Interviewer: The target is a muconolactone isomerase domain-containing protein: MKFLVIGHQTKAATEHRSQSNYLESSKEWVQTLKKNAKLESAYSFTDGGGLFIIDAASHEELTSILMSFPLSHLTKFSVQPLADFAATSDIIIEAIGGITDMHDHIFCK

The starting minibinder has 84 residues: MSELIRRQVINLAYYLRMLAAFEPGLDPRILRRYADRIGRVETVAELRRVYRELEAEAGAENPVFQRFKRHFNKLMRFIDEDLA

Predicted structure:
């Protein structure tokens, strides 16, 4: 399962000069997770915070990965599940056709 | 311990679990056992004691332990600066 994860800096991050002290560990965290196919992409926002595309087998694994992020104490995460666009589109096209047919049969006819 | 220090101790435990899961070169059973112990510490003195035991068991020059040591030392520096 793939997840878009946005890390937002907390007010504590702004007040603590030591955020930069964790950046080397954060780079190593990224490298380890990429090598093990748990992290597809990592980007920093130019104004602070970052974006991760994480491939986790479960929500529990995702939580464990995020809890291991060295800056997690200074970060608020937002999480969005991701699906393949083409596969999702095919599902929606078929479901809308079936729902439209059912709707027309029951409610519009 | 302050809430912010407690969160970083919890992070240390999870960071150690990540190393156990993904990094060869140190027995993952050792790393998981110490991650459990770190998550249960209530004082900085306990945390330092657990760290020294891990160092002794893992070997101070082990590359996986050295990654944990760098991260641990940043928390110790934070604690020292916050108390000063």
């Amino acid at each position: 399962m793939k997840f878009l994860v946005i890390g937002h800096q907390t007010k504590a991050a702004t007040e603590h000069r030591s955020q930069s002290n964790y950046l080397e560990s954060s780079k190593e965290w990224v490298q380890t997770l990429k090598k093990n196919a748990k992290l597809e992409s990592a980007y920093s926002f130019t104004d602070g915070g970052g974006l991760f595309i994480i491939d986790a087998a479960s929500h529990e694994e995702l939580t464990s990965i995020l809890m291991s992020f060295p800056l997690s104490h200074l970060t608020k995460f937002s999480v969005q599940p991701l699906a393949d666009f083409a596969a999702t589109s095919d599902i929606i096209i078929e479901a809308i056709g079936g729902i439209t047919d059912m709707h027309d049969h029951i409610f519009c006819k | 311990m302050s809430e912010l220090i407690r969160r970083q101790v919890i992070n240390l435990a999870y960071y150690l679990r990540m190393l156990a899961a993904f990094e060869p070169g140190l027995d993952p059973r050792i790393l998981r056992r110490y991650a459990d112990r770190i998550g249960r510490v209530e004082t900085v003195a306990e945390l330092r004691r657990v760290y020294r035991e891990l160092e002794a068991e893992a070997g101070a020059e082990n590359p996986v332990f050295q990654r944990f040591k760098r991260h641990f030392n940043k928390l110790m520096r934070f604690i020292d600066e916050d108390l000063a």

Where do they meet?

Designer: Binder helix 1 runs past target His73, the Ser64 to Pro70 stretch, and Trp29 to Lys38. Helix 4 faces target His16, Tyr22 and Glu28. All structures and binding effects here are computed and would need experimental confirmation.

Interviewer: My budget only covers binder substitutions that improve binding. Does p.Leu4Phe with p.Phe78Leu qualify?

Designer: It doesn't; predicted binding falls sharply. Both positions lose their packing against target His16, and the smaller Leu78 only grazes the target.

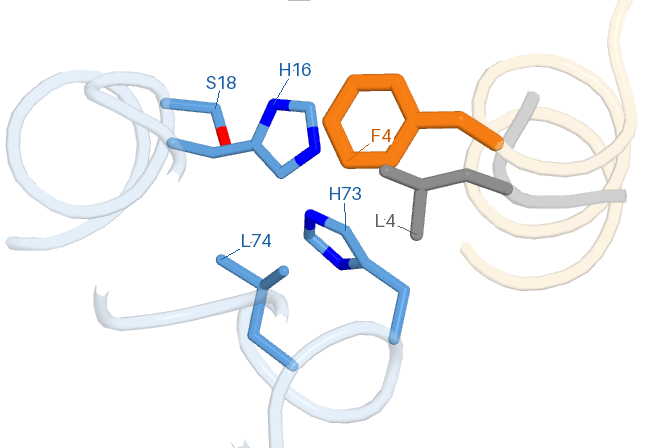
Binder p.Leu4Phe, old side chain gray and new orange, with target His16 and His73 in blue. Each close-up shows one of several predicted models, with close polar atoms joined by dashes; some don't hold up in repeat predictions, and the text doesn't count them.

Interviewer: What verdict would you give p.Gln8Asp, p.Met18Trp and p.Phe22Leu?

Designer: Very unfavourable in the prediction. These helix 1 positions originally touch target Tyr22, His73, Trp29 and the Leu33 patch. The mutant has no reliable placement, so the cause is unclear.

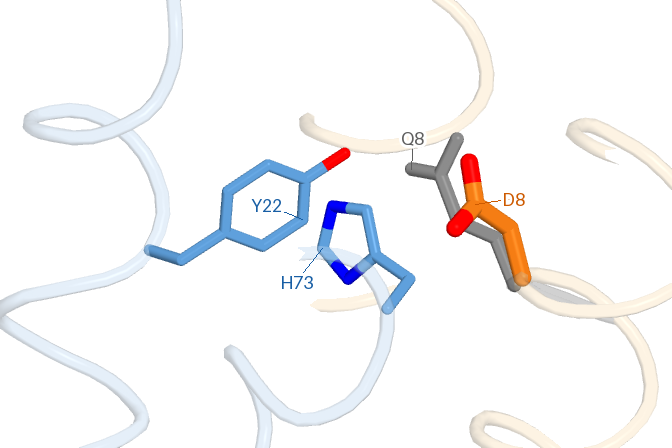
Binder p.Gln8Asp, overlaid on the earlier pose, near target Tyr22 and His73.

Interviewer: Are p.Gln8Ala, p.Arg67Gln and p.Arg77Thr harmful or helpful?

Designer: Helpful, as modelled, making this the best design so far. Ala8 gives up hydrogen bonds but still rests against target His73. Gln67 loses the salt bridge to target Glu28 while keeping the Thr32 hydrogen bond, and binder Thr77 makes little contact. Binder Tyr15 and Met18 gain packing, which may compensate. All three substitutions carry forward.

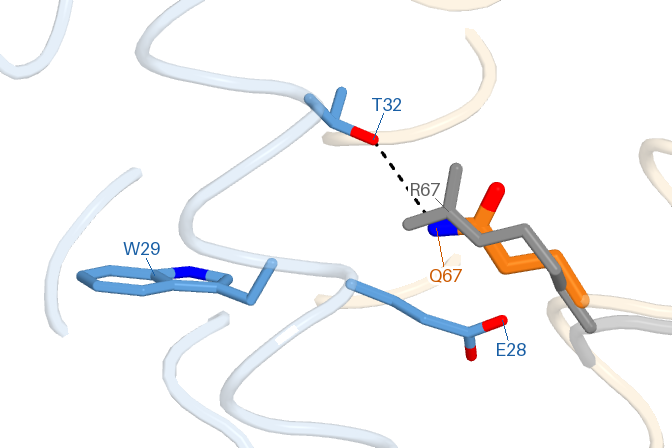
Binder p.Arg67Gln beside target Glu28, Trp29 and Thr32.

Interviewer: Does adding p.Ala8Val and p.Tyr15Trp earn a place in my budget?

Designer: No; expected binding drops steeply. Val8 loses the packing on target His73. Trp15 additionally reaches target Glu28, but hydrogen bonds to target Ser72 and Thr32 disappear elsewhere, suggesting the bulk displaces helix 1.

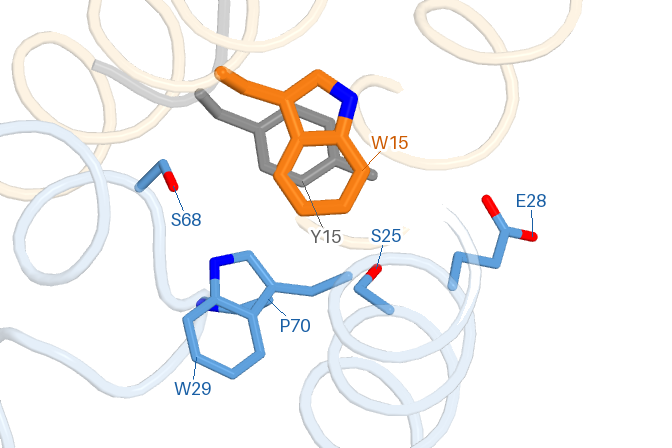
Binder p.Tyr15Trp with target Glu28, Trp29 and Pro70.

Interviewer: Your verdict on p.Ala8Tyr with p.Tyr15His?

Designer: Unfavourable; computed binding is far weaker. Tyr8 still meets target His73, but His15 trades packing on target Trp29 and Pro70 for a hydrogen bond to the Ser68 backbone, perhaps a poor exchange on a nonpolar patch.

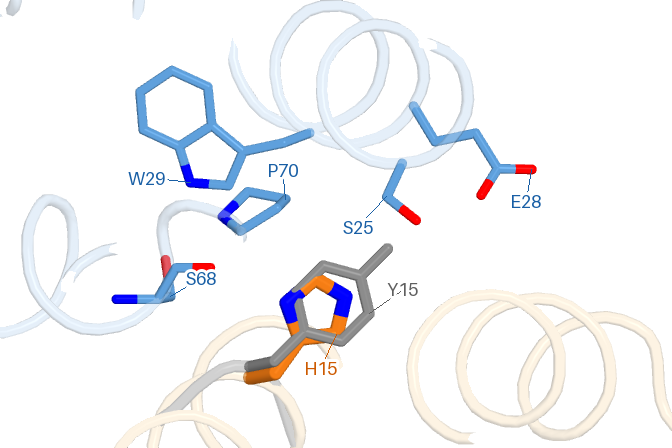
Binder p.Tyr15His near target Trp29, Ser68 and Pro70.

Interviewer: Do p.Met18Phe and p.His71Arg help or harm?

Designer: They are predicted to harm. Phe18 adds target Leu33, but binder Tyr15 loses its packing. On helix 4, Arg71 keeps target Pro70 while giving up Tyr22 and Ser25.

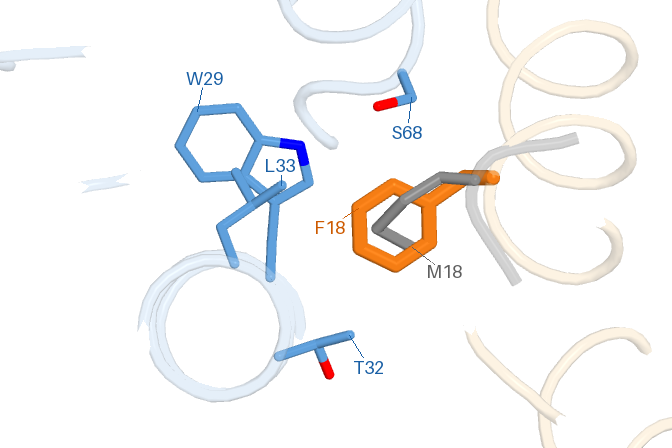
Binder p.Met18Phe beside target Trp29, Thr32 and Leu33.

Interviewer: Would p.His71Ile, p.Phe78His and p.Glu81Gln qualify?

Designer: No; the prediction is far worse. The replaced helix 4 residues hydrogen-bond to target Ser25 and Ser18 and cover His16, His73 and Leu74. No dependable complex emerges to show what survives.

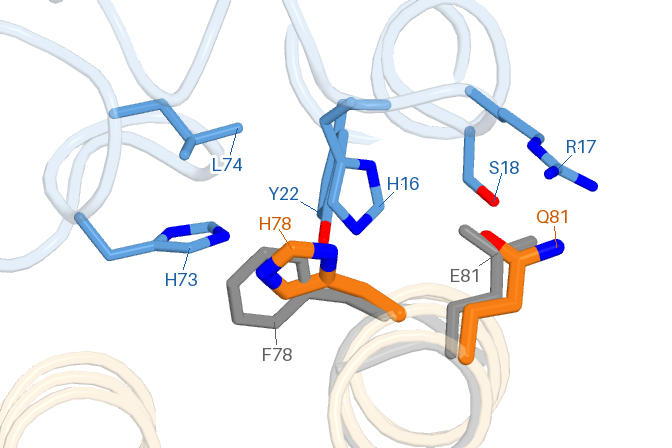
Binder p.Phe78His and p.Glu81Gln, overlaid on the earlier pose, near target His16, Ser18 and His73.

Interviewer: How do you judge p.Ala8Ser with p.Tyr14Leu?

Designer: Unfavourably; modelled binding goes down a long way. Ser8 hydrogen-bonds to target His73 instead of packing there. Leu14, shorter than tyrosine, keeps target Met67 and Ser68 but misses Ser64. Binder Phe78 also loses packing.

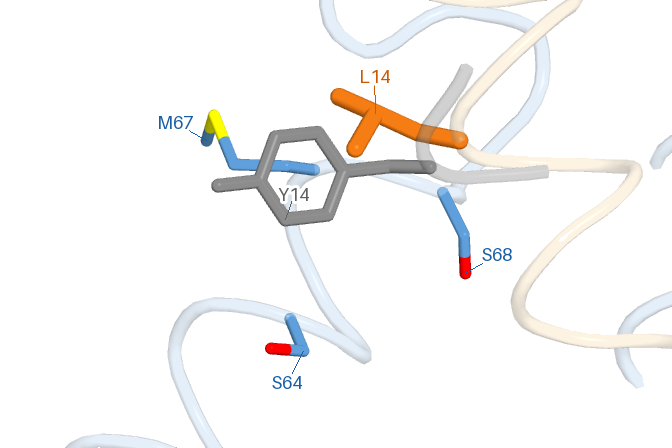
Binder p.Tyr14Leu with target Ser64, Met67 and Ser68.

Interviewer: Harmful or helpful: p.Met18Tyr, p.Phe22Leu and p.Glu81Ser?

Designer: Very harmful, by prediction. Tyr18 gains target Leu33, but Leu22 lets go of target Leu33 and Lys38, and the short Ser81 loses the hydrogen bond to target Ser18.

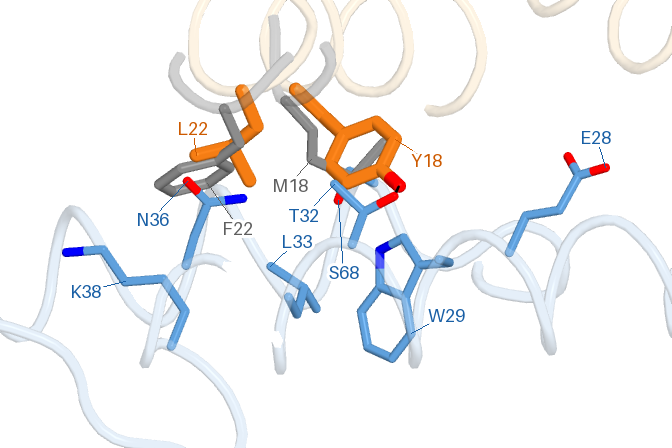
Binder p.Met18Tyr and p.Phe22Leu near target Trp29, Leu33 and Lys38.

Interviewer: Is p.Lys74Tyr with p.Leu75Thr worth funding?

Designer: It is; predicted binding goes up. Where lysine touched only target Asn21, the broad ring also covers Tyr22, Glu24 and Ser25. Binder Thr75 leaves target His73 to pack against and hydrogen-bond with Tyr22. Neither earns the credit alone, and both join the best design so far.

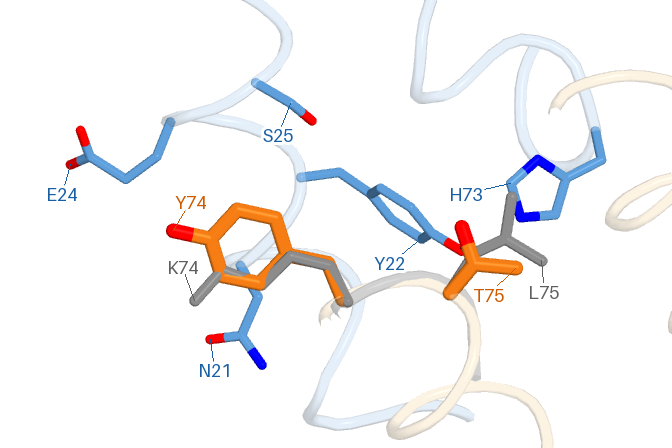
Binder p.Lys74Tyr and p.Leu75Thr beside target Asn21, Tyr22, Glu24 and Ser25.

Interviewer: On that background, what verdict do p.Met18Phe and p.His71Arg get?

Designer: Unfavourable again; computed binding declines. Arg71 now keeps the hydrogen bond to target Ser25, yet still loses Tyr22. Binder Phe18 packs more widely than methionine, while Tyr15 again comes off target Trp29 and Pro70.

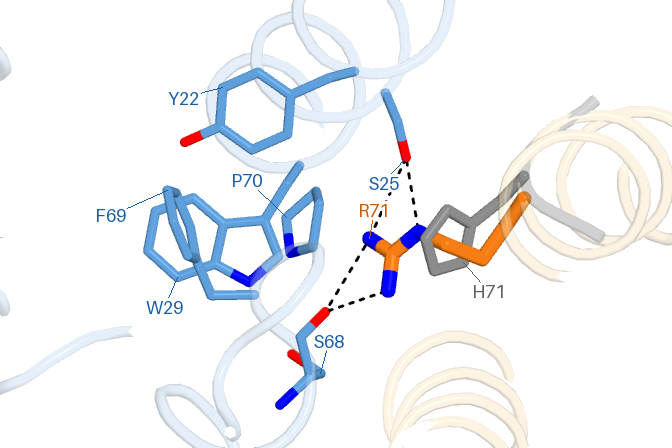
Binder p.His71Arg with target Tyr22, Ser25 and Pro70.

Interviewer: Would p.Asn11Tyr, p.Tyr14Thr and p.Glu23Gln help or hurt the complex?

Designer: They are expected to hurt badly. They remove the amide that bonds to the target's Met67 and Phe69 backbone, the ring over its Ser64, and the charge paired with its Lys35. The mutant's position is too uncertain to describe new contacts.

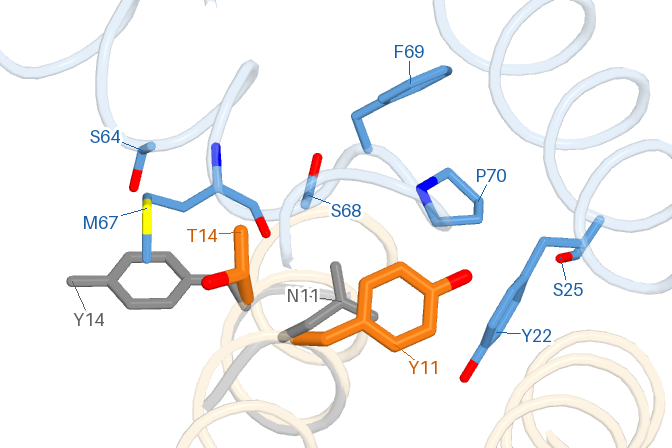
Binder p.Asn11Tyr and p.Tyr14Thr, overlaid on the earlier pose, near target Ser64, Met67 and Phe69.

Interviewer: Do p.Asn11Gln, p.Phe22Arg and p.Asp82Leu make the budget?

Designer: They don't; modelled binding goes down. The longer Gln11 shifts its backbone bonds and misses target Ser72. Arg22 gains a salt bridge with target Glu61 but sits near the similarly charged Lys38. Binder Leu82 forfeits a hydrogen bond to target His16.

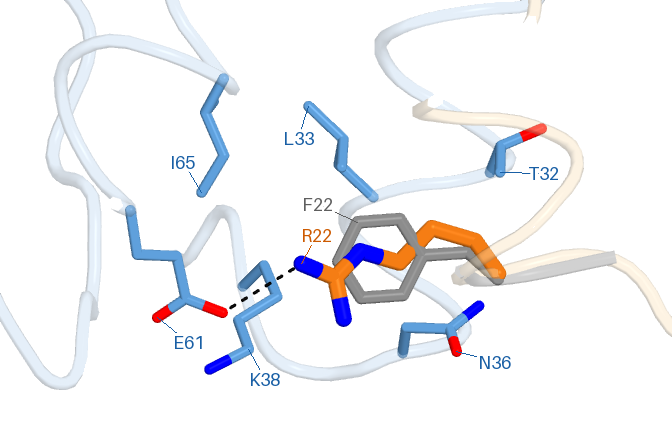
Binder p.Phe22Arg near target Leu33, Lys38 and Glu61.

Interviewer: And your verdict on p.Met18Tyr with p.Glu23Tyr?

Designer: Neutral; predicted binding is about flat, so neither is kept. Tyr18 adds packing and a hydrogen bond to target Thr32. Tyr23, in a loop, loses the salt bridge to target Lys35, and binder Tyr15 loses packing. These may cancel.

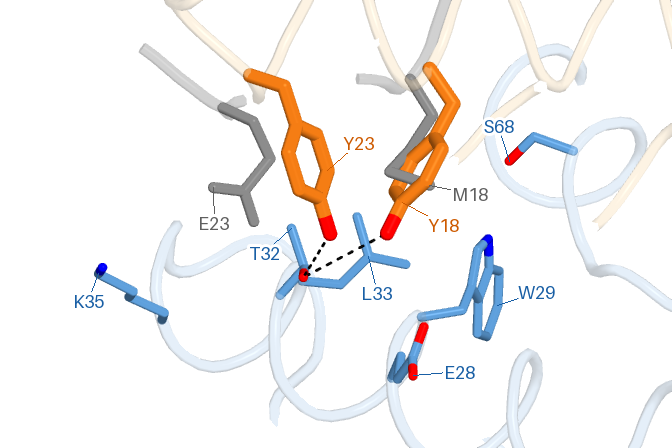
Binder p.Met18Tyr and p.Glu23Tyr beside target Trp29, Thr32 and Lys35.

Interviewer: Are p.Ala8Tyr, p.Asn11Thr and p.Arg70Lys helpful or harmful?

Designer: Strongly harmful, as computed. Tyr8 adds target Tyr22, which binder Thr75 loses. Thr11 keeps target Ser72 but drops the backbone hydrogen bonds. Lys70 preserves the salt bridge to target Glu28, making it a less likely cause.

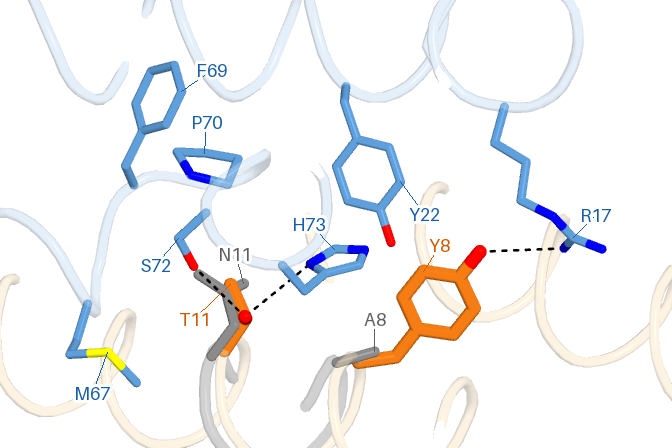
Binder p.Asn11Thr and p.Ala8Tyr with target Tyr22, Ser72 and His73.

Interviewer: Does the mutant with p.Phe22Tyr, p.Thr43Ser and p.Tyr74Ala qualify?

Designer: It doesn't; expected binding is roughly unchanged. The new hydroxyl at position 22 bonds to target Glu61, while loop position 43 still makes no lasting contact. Ala74 loses target Glu24 and Ser25, so either that ring is dispensable or the new bond compensates.

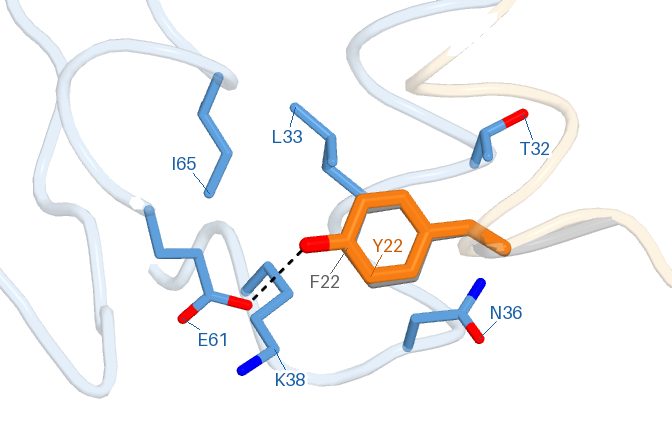
Binder p.Phe22Tyr near target Leu33, Asn36 and Glu61.

Interviewer: What verdict for p.Phe22His, p.Tyr74Phe and p.Asp82Asn?

Designer: Unfavourable; predicted binding weakens. The more polar His22 loses target Leu33. Binder Phe74 exchanges target Glu24 and Ser25 for His16 and Leu71, and binder Asn82 no longer holds target His16.

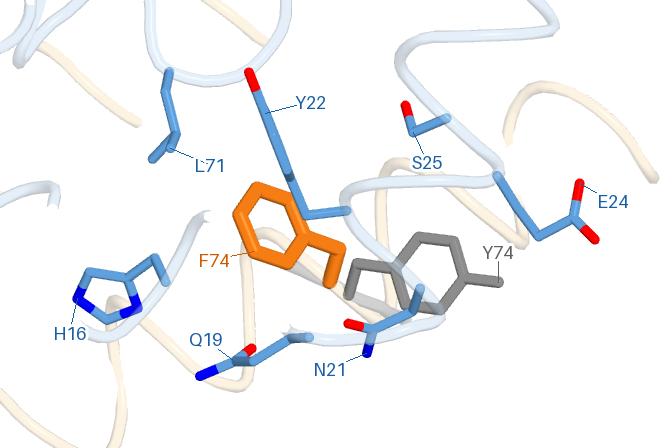
Binder p.Tyr74Phe with target His16, Asn21, Tyr22 and Leu71.

Interviewer: Which design comes out best overall?

Designer: The one carrying p.Gln8Ala, p.Arg67Gln, p.Lys74Tyr, p.Leu75Thr and p.Arg77Thr. It has a confidently modelled interface and is predicted to bind far better than the start: MSELIRRAVINLAYYLRMLAAFEPGLDPRILRRYADRIGRVETVAELRRVYRELEAEAGAENPVFQQFKRHFNYTMTFIDEDLA

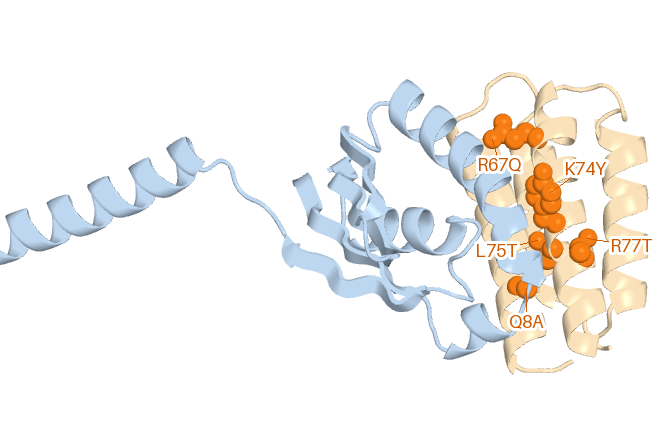
The final complex, target pale blue and binder pale orange, with side chains that differ from the start as orange spheres.

Interviewer: So what does this target want from a binder?

Designer: The substitutions come in groups, so individual preferences are inferences. On helix 1, the predictions favour a small Ala8, Asn11 for hydrogen bonds to the target backbone, and tyrosines at 14 and 15 for packing. Position 22 suits phenylalanine, or perhaps tyrosine, against target Leu33. Flexible methionine suits 18, where phenylalanine and tyrosine repeatedly accompany lost binder Tyr15 contacts.

On helix 4, they favour His71, Tyr74 and Thr75 around target Tyr22 and Ser25, although the ring at 74 may be optional. The best design also keeps a positive charge at 70 facing target Glu28, with aromatic Phe78 and hydrogen-bonding Glu81 and Asp82 near target His16. The predictions discourage combinations that replace binder Asn11, Tyr15 or His71, shrink the rings at 14 or 78, or put leucine, histidine or arginine at 22.